How an antibody Fv meets methylmalonyl-CoA epimerase

The target is methylmalonyl-CoA epimerase from a Chloroflexota bacterium, an enzyme that interconverts the two mirror-image forms of methylmalonyl-CoA at one carbon. The binder is an antibody Fv, a heavy-chain and a light-chain variable domain. Structures and outcomes here are all computed, and only experiments could confirm them.

Target: MKRVHHVGIAVADLDAAIKLYTDTLGGRLERRGRVEGLEFALIDAGGDELELLAPDDAESAIGKFVKERGPGIHHVAYGVDDIHRELDRLRAAGLEQAGDVRTGVHGTPIVFLHPKSVGGVLTELVQE
Starting design: VH: EVQLQESGAELMKPGASVKISCKATGYTFTALFIEWIKQRPGHSLEWIGEILISSGQTYYNEKVKGKVTFTADASSNTAYMQLSSLTSEDSAVYYCARKKKNIRYWGQGTTLTVSS VL: DIELTQSPATLSVTPGDSVSLSCRASQSVLKVLHWYQQKSHESPRLLIKYASELESGIPSRFSGSGSGTDFTLSINSVETEDFGVYFCQQDYSYPPTFGGGTKLDIK

Residues are numbered sequentially along each chain, not by an antibody scheme. In the starting model, the heavy chain covers one side of the site. Its Ala31 (CDR-H1) and Leu52 (CDR-H2) pack against target Gly107, Phe33 (CDR-H1) lies on target Arg31, and Lys101 and Asn102 (CDR-H3) sit against target Glu30. The Asn102 side chain also hydrogen-bonds to the backbone of target Leu29. The light chain covers the rest. Leu30 (CDR-L1) rests on Ile18, Lys19 and Asp23 of a target helix, and Val32 (CDR-L1) on target Leu29. Tyr50 (CDR-L2) packs on target Arg28 and hydrogen-bonds through its side chain to the Leu29 backbone, while Glu53 (CDR-L2) forms a salt bridge with Arg28. The Tyr92 side chain (CDR-L3) hydrogen-bonds to target Asp15, and its backbone to target Arg32. This design is the first template.

1. What happens when heavy-chain Asn102→Val, light-chain Leu30→Thr and light-chain Glu53→Tyr are made together? The old residues hold, in turn, the Leu29 backbone and Glu30, the helix at Ile18, Lys19 and Asp23, and the charge of Arg28. This candidate ranks far lower in silico, and the template stays. The model no longer places the antibody reliably, so there are no new contacts to read. Tyr cannot replace the negative charge facing Arg28, which may contribute, but the three mutations cannot be separated.

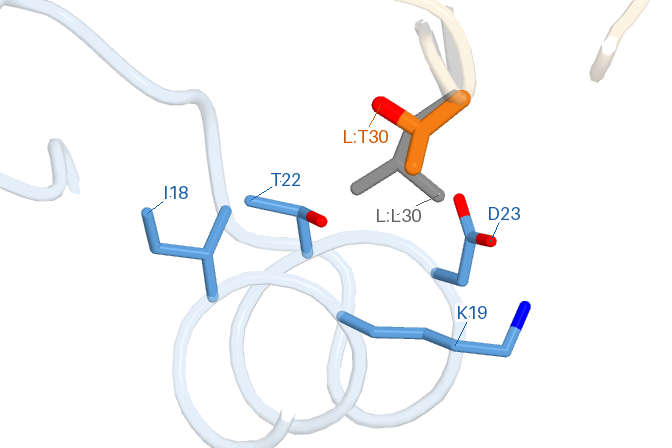
Light-chain Leu30→Thr near target Ile18, Lys19, Thr22 and Asp23, with the variant laid onto the earlier design's pose; the old side chain is gray, the new one orange and the target blue. Dashes in these pictures mark polar contacts in a single prediction; the discussion ignores those that don't recur across predictions.

2. How does the template respond to a single mutation, light-chain Tyr92→Asn? Tyr92 reaches Asp15 with its side chain and Arg32 with its backbone. The change is predicted to be highly damaging, and the template is kept. No dependable pose remains. Asn is polar but much smaller and not aromatic, so it probably cannot stand in for Tyr beside Asp15. Because nothing else changes, the predicted loss belongs to this position.

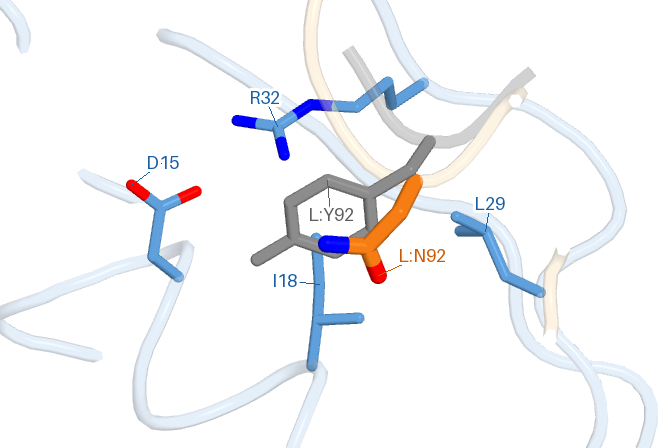
Light-chain Tyr92→Asn, with target Asp15, Ile18, Leu29 and Arg32.

3. What if heavy-chain Asn102→Arg is the only mutation? Asn102 bonds to the Leu29 backbone and packs on Glu30, so a positive charge might look attractive there. The candidate underperforms the template by a wide margin in silico, and the template does not change. The predicted placement becomes unreliable. Arg is far larger than Asn, and its bulk may not fit this close contact, whatever Glu30 offers.

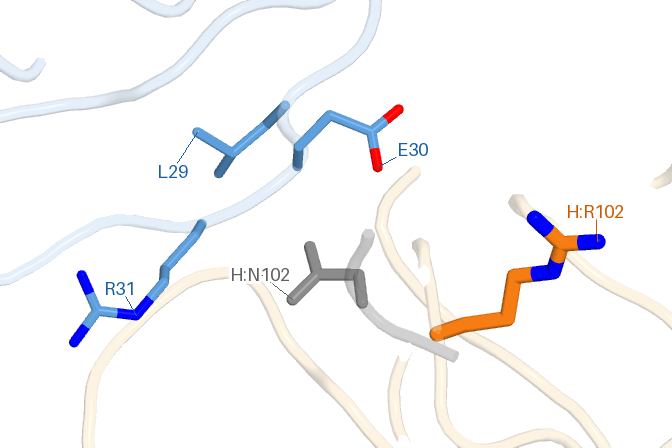
Heavy-chain Asn102→Arg, with target Leu29, Glu30 and Arg31.

4. What follows from heavy-chain Ser55→Ala, heavy-chain Asn102→Gly and light-chain Tyr94→Glu? Ser55 (CDR-H2) and Tyr94 (CDR-L3) have no steady target contact, while Asn102 has its bond to Leu29 and its packing on Glu30. The trio outperforms the template in silico and replaces it. Gly102 now only grazes Glu30, Ala55 still touches nothing steadily, and Glu94 lightly meets Arg32, Gly33 and Arg34. A negative charge near two arginines is a plausible help, though no single mutation can be credited. The Asn102 hydrogen bond, at least, is not indispensable in this company.

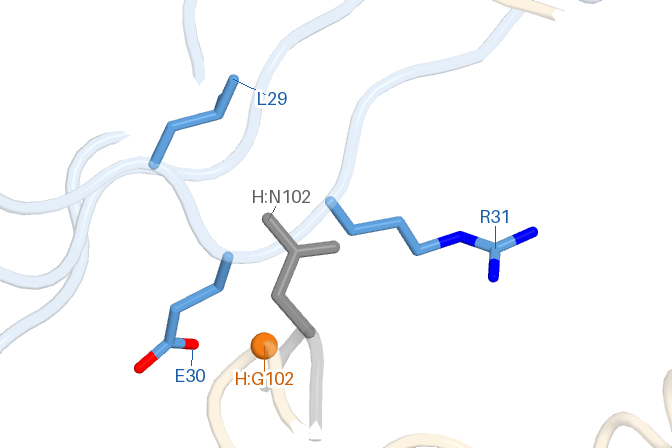
Heavy-chain Asn102→Gly, with target Leu29, Glu30 and Arg31.

5. What does light-chain Tyr50→Val do on its own? Tyr50 packs on Arg28 and its side chain bonds to the Leu29 backbone. The mutation is computed to be strongly unfavorable, and the template stands. The model loses its confident arrangement. Val is smaller, lacks the aromatic ring and cannot hydrogen-bond through its side chain, so both of Tyr50's roles are probably lost.

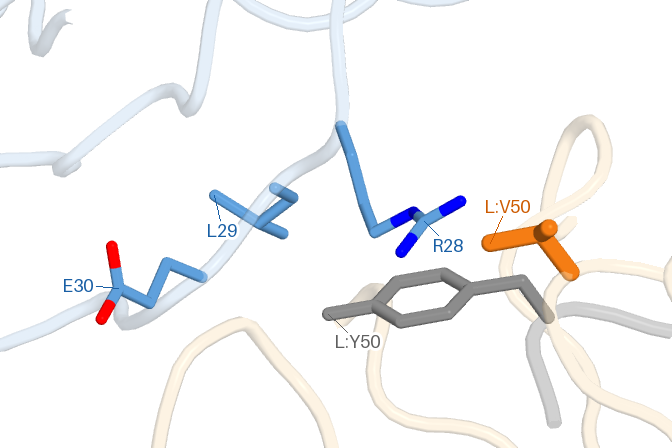
Light-chain Tyr50→Val, with target Arg28, Leu29 and Glu30.

6. How does a candidate with heavy-chain Leu52→Ala, heavy-chain Gly102→Lys and light-chain Ser93→Gln compare? Leu52 packs on Gly107, Gly102 skims Glu30, and Ser93 (CDR-L3) lightly touches Arg32. The result is a large predicted loss, so the template remains. None of the three new residues has a trustworthy position. Ala offers less greasy surface than Leu, and Lys brings back bulk at position 102; either could hurt, but the set does not say which does.

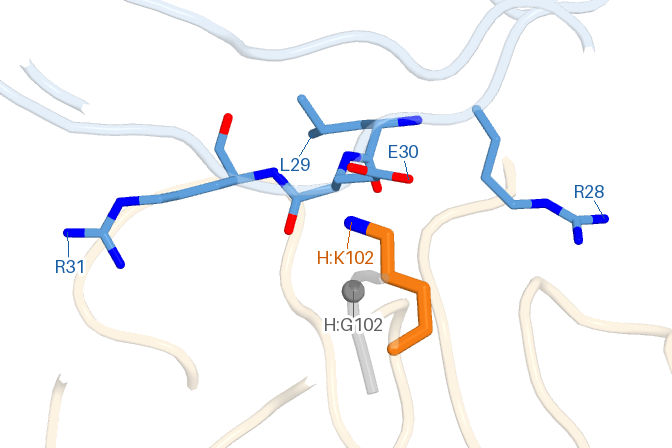
Heavy-chain Gly102→Lys near target Arg28, Leu29, Glu30 and Arg31, with the variant laid onto the earlier design's pose.

7. What is the effect of heavy-chain Ala31→Gly, heavy-chain Gly102→Tyr and light-chain Ala51→Val? Ala31 packs on Gly107, Gly102 brushes Glu30, and Ala51 (CDR-L2) makes no steady contact. This candidate ranks far below the template in silico and is set aside. Again the pose cannot be trusted. Tyr is a large side chain where the template has none, which makes crowding at position 102 a reasonable suspicion, not a proven cause.

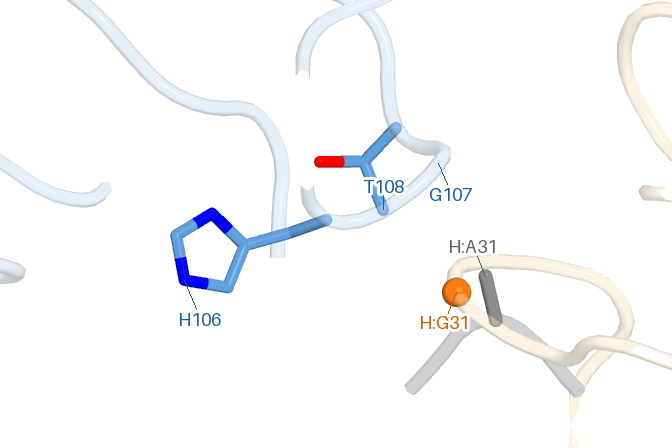
Heavy-chain Ala31→Gly, with target His106, Gly107 and Thr108.

8. What about heavy-chain Gly102→Thr, light-chain Leu30→Phe and light-chain Ser93→Asn? Gly102 and Ser93 touch Glu30 and Arg32 only lightly, whereas Leu30 packs on Ile18 and Lys19. The combination is predicted to be severely damaging, and the template holds. No confident contacts survive. Phe is greasy like Leu but bulkier, and may not fit against the helix; the other two mutations are equally open to blame.

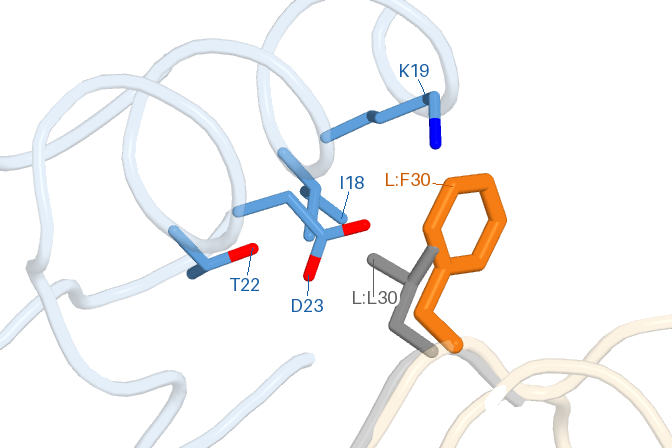
Light-chain Leu30→Phe near target Ile18, Lys19, Thr22 and Asp23, with the variant laid onto the earlier design's pose.

9. What if heavy-chain Ala31→Gly and Gly102→Tyr are paired with light-chain Glu94→Tyr? Ala31 packs on Gly107, Gly102 grazes Glu30, and Glu94 lies lightly along Arg32, Gly33 and Arg34. In silico the candidate falls far short of the template, which is retained. The model offers no reliable pose. Tyr94 gives up a negative charge near arginines, which may matter, but Gly31 and Tyr102 are also present in candidate 7, so the cause stays shared.

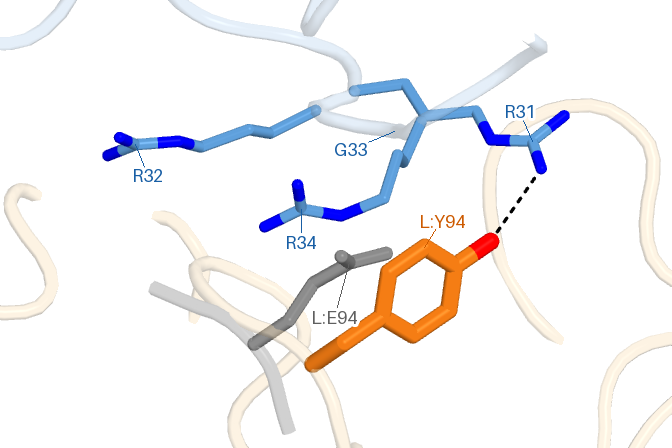
Light-chain Glu94→Tyr, with target Arg31, Arg32, Gly33 and Arg34.

10. What do heavy-chain Ala31→Gly, heavy-chain Lys99→Leu and light-chain Pro95→Thr do together? Ala31 packs on Gly107, the Lys99 side chain (CDR-H3) bonds to the Glu30 backbone, and Pro95 (CDR-L3) has no steady contact. The candidate is computed to be favorable and becomes the template. Gly31 forms a backbone-to-backbone hydrogen bond with His106, Leu99 packs on Arg31, and Thr95 stays uninvolved. Elsewhere, Glu94 now packs on Gly33 and forms a salt bridge with Arg34, while Phe33 gives up its packing on Arg31. Removing a positive charge beside Arg31 may help, but the gain belongs to the set. Gly31, at least, is compatible with a good prediction.

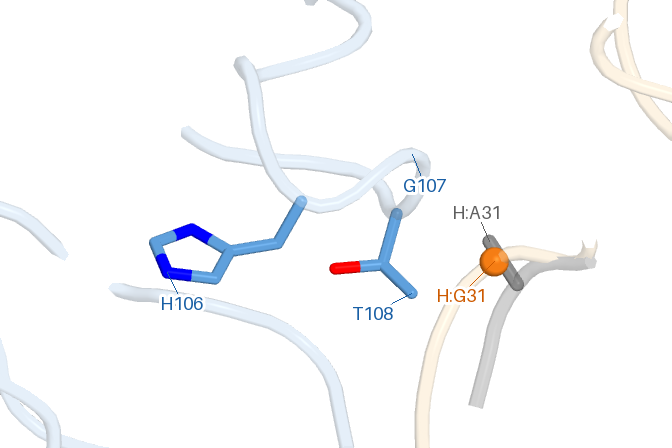
Heavy-chain Ala31→Gly, with target His106, Gly107 and Thr108.

11. How do heavy-chain Gly31→Pro, light-chain Val32→Ala and light-chain Tyr92→Phe fare? Gly31 holds the His106 backbone, Val32 packs on Leu29, and Tyr92 bonds to Asp15, packs on Ile18 and reaches Arg32 through its backbone. The prediction is a steep loss, and the template is unchanged. The antibody's placement is no longer dependable. Phe keeps the ring but lacks the hydroxyl, so the side-chain bond to Asp15 cannot form; how much Pro31 and Ala32 add is unknown.

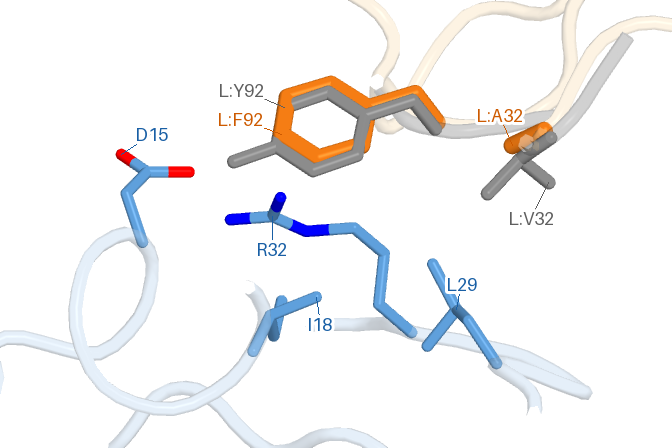
Light-chain Tyr92→Phe and Val32→Ala near target Asp15, Ile18, Leu29 and Arg32, with the variant laid onto the earlier design's pose.

12. What does the lone mutation heavy-chain Tyr59→Arg change? Tyr59 (CDR-H2) has no steady target contact. Arg59 is predicted to be advantageous, and the candidate becomes the template. Yet Arg59 makes no steady contact either, so the contacts do not explain the gain. As a single mutation, it can be credited with the predicted improvement, but not with a mechanism.

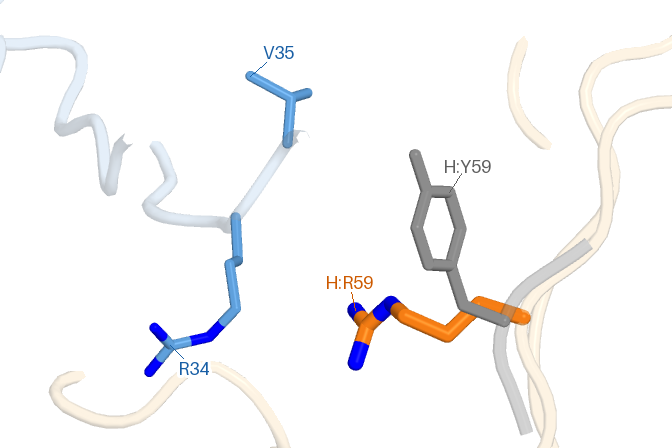
Heavy-chain Tyr59→Arg, with target Arg34 and Val35.

13. What happens with heavy-chain Phe29→Lys, heavy-chain Phe33→Gln and light-chain Asp91→Leu? Phe29 (CDR-H1) skims Glu128, Phe33 packs on Gly107, and Asp91 (CDR-L3) lightly touches Leu29. The candidate ranks much lower in silico, and the template stays. Lys29 has no steady contact, Gln33 only grazes Arg31, and Leu91 touches Leu29 as lightly as Asp91 did. The clearest change is Phe33's lost packing, perhaps because Gln is polar and has no ring, though the other mutations may contribute.

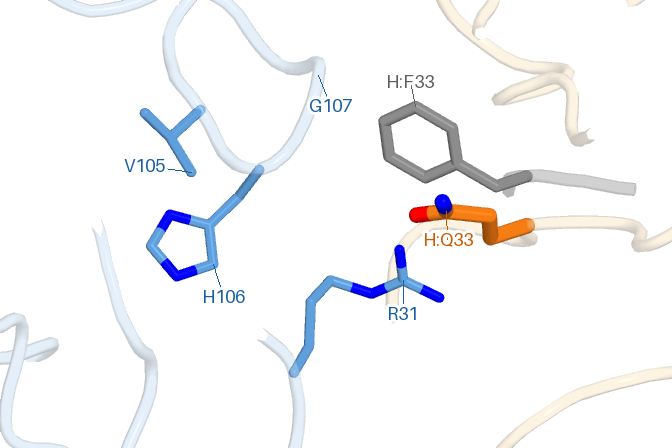
Heavy-chain Phe33→Gln, with target Arg31, Val105, His106 and Gly107.

14. What is the result of heavy-chain Leu99→Gly, light-chain Tyr92→Trp and light-chain Glu94→Gly? Leu99 packs on Arg31, Tyr92 bonds to Asp15 and Arg32, and Glu94 packs on Gly33. The trio is computed to be strongly unfavorable, leaving the template in place. No reliable pose is found. Two side chains shrink to nothing, and Trp is larger than Tyr and lacks its hydroxyl; any of these losses could matter, and they cannot be ranked.

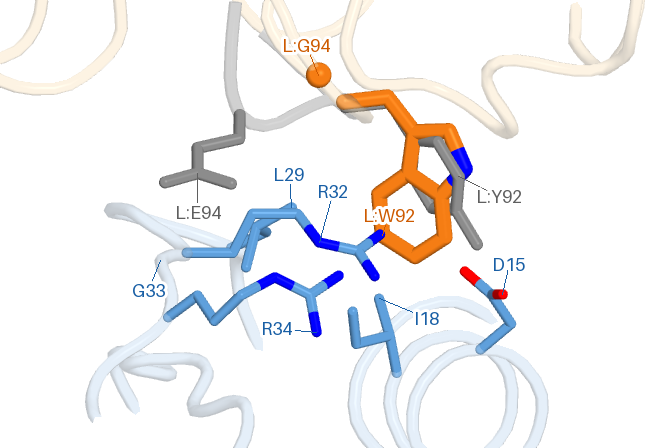
Light-chain Tyr92→Trp and Glu94→Gly near target Asp15, Ile18, Leu29, Arg32, Gly33 and Arg34, with the variant laid onto the earlier design's pose.

The best design overall is therefore the candidate from question 12, which is predicted to rank far higher than the starting design. It carries heavy-chain Ala31→Gly, Ser55→Ala, Tyr59→Arg, Lys99→Leu and Asn102→Gly, and light-chain Tyr94→Glu and Pro95→Thr.

Final design: VH: EVQLQESGAELMKPGASVKISCKATGYTFTGLFIEWIKQRPGHSLEWIGEILISAGQTRYNEKVKGKVTFTADASSNTAYMQLSSLTSEDSAVYYCARLKKGIRYWGQGTTLTVSS VL: DIELTQSPATLSVTPGDSVSLSCRASQSVLKVLHWYQQKSHESPRLLIKYASELESGIPSRFSGSGSGTDFTLSINSVETEDFGVYFCQQDYSETPTFGGGTKLDIK

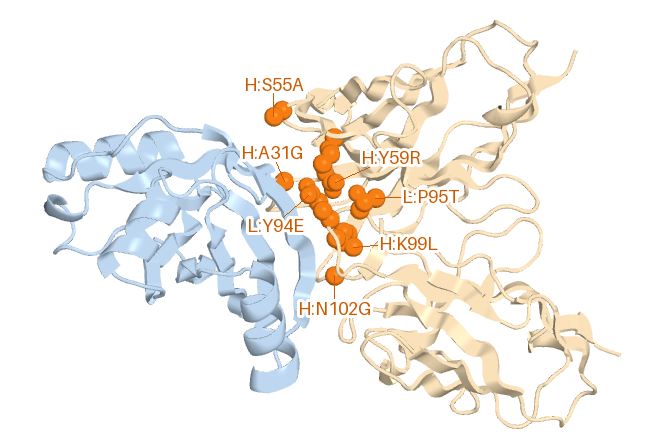
The whole final complex, with the target pale blue, the binder pale orange and the side chains that differ from the start shown as orange spheres.

What does this target want from a binder? The predictions most clearly favor two light-chain tyrosines. Tyr50 serves Arg28 and the Leu29 backbone, and Val alone there is predicted to be ruinous. Tyr92 serves Asp15 and Arg32; Asn fails alone, and Phe and Trp fail in company, which fits a need for both ring and hydroxyl.

At heavy-chain 102, the predictions favor Gly. Arg fails alone, and Val, Lys, Tyr and Thr fail only within sets, so avoiding side chains there is sensible but not fully proven. Nearby, Leu99 on Arg31 appears in the best design, while Lys101 packs on Glu30 and forms a salt bridge with Asp44.

The arginine-rich strand seems to suit negative charge: Glu53 pairs with Arg28, and Glu94 lies by Gly33 near Arg32 and Arg34. Replacements for both fail, but always alongside other mutations. The same caution covers the greasy contacts: heavy-chain Phe33 and Leu52 on Gly107, and light-chain Leu30 on the helix and Val32 on Leu29. Keeping them is the safer choice. Gly at heavy-chain 31 is acceptable in the right company, whereas Pro appears only in a failed set. Finally, Arg59 is a reminder that a predicted gain can come without a visible contact to explain it.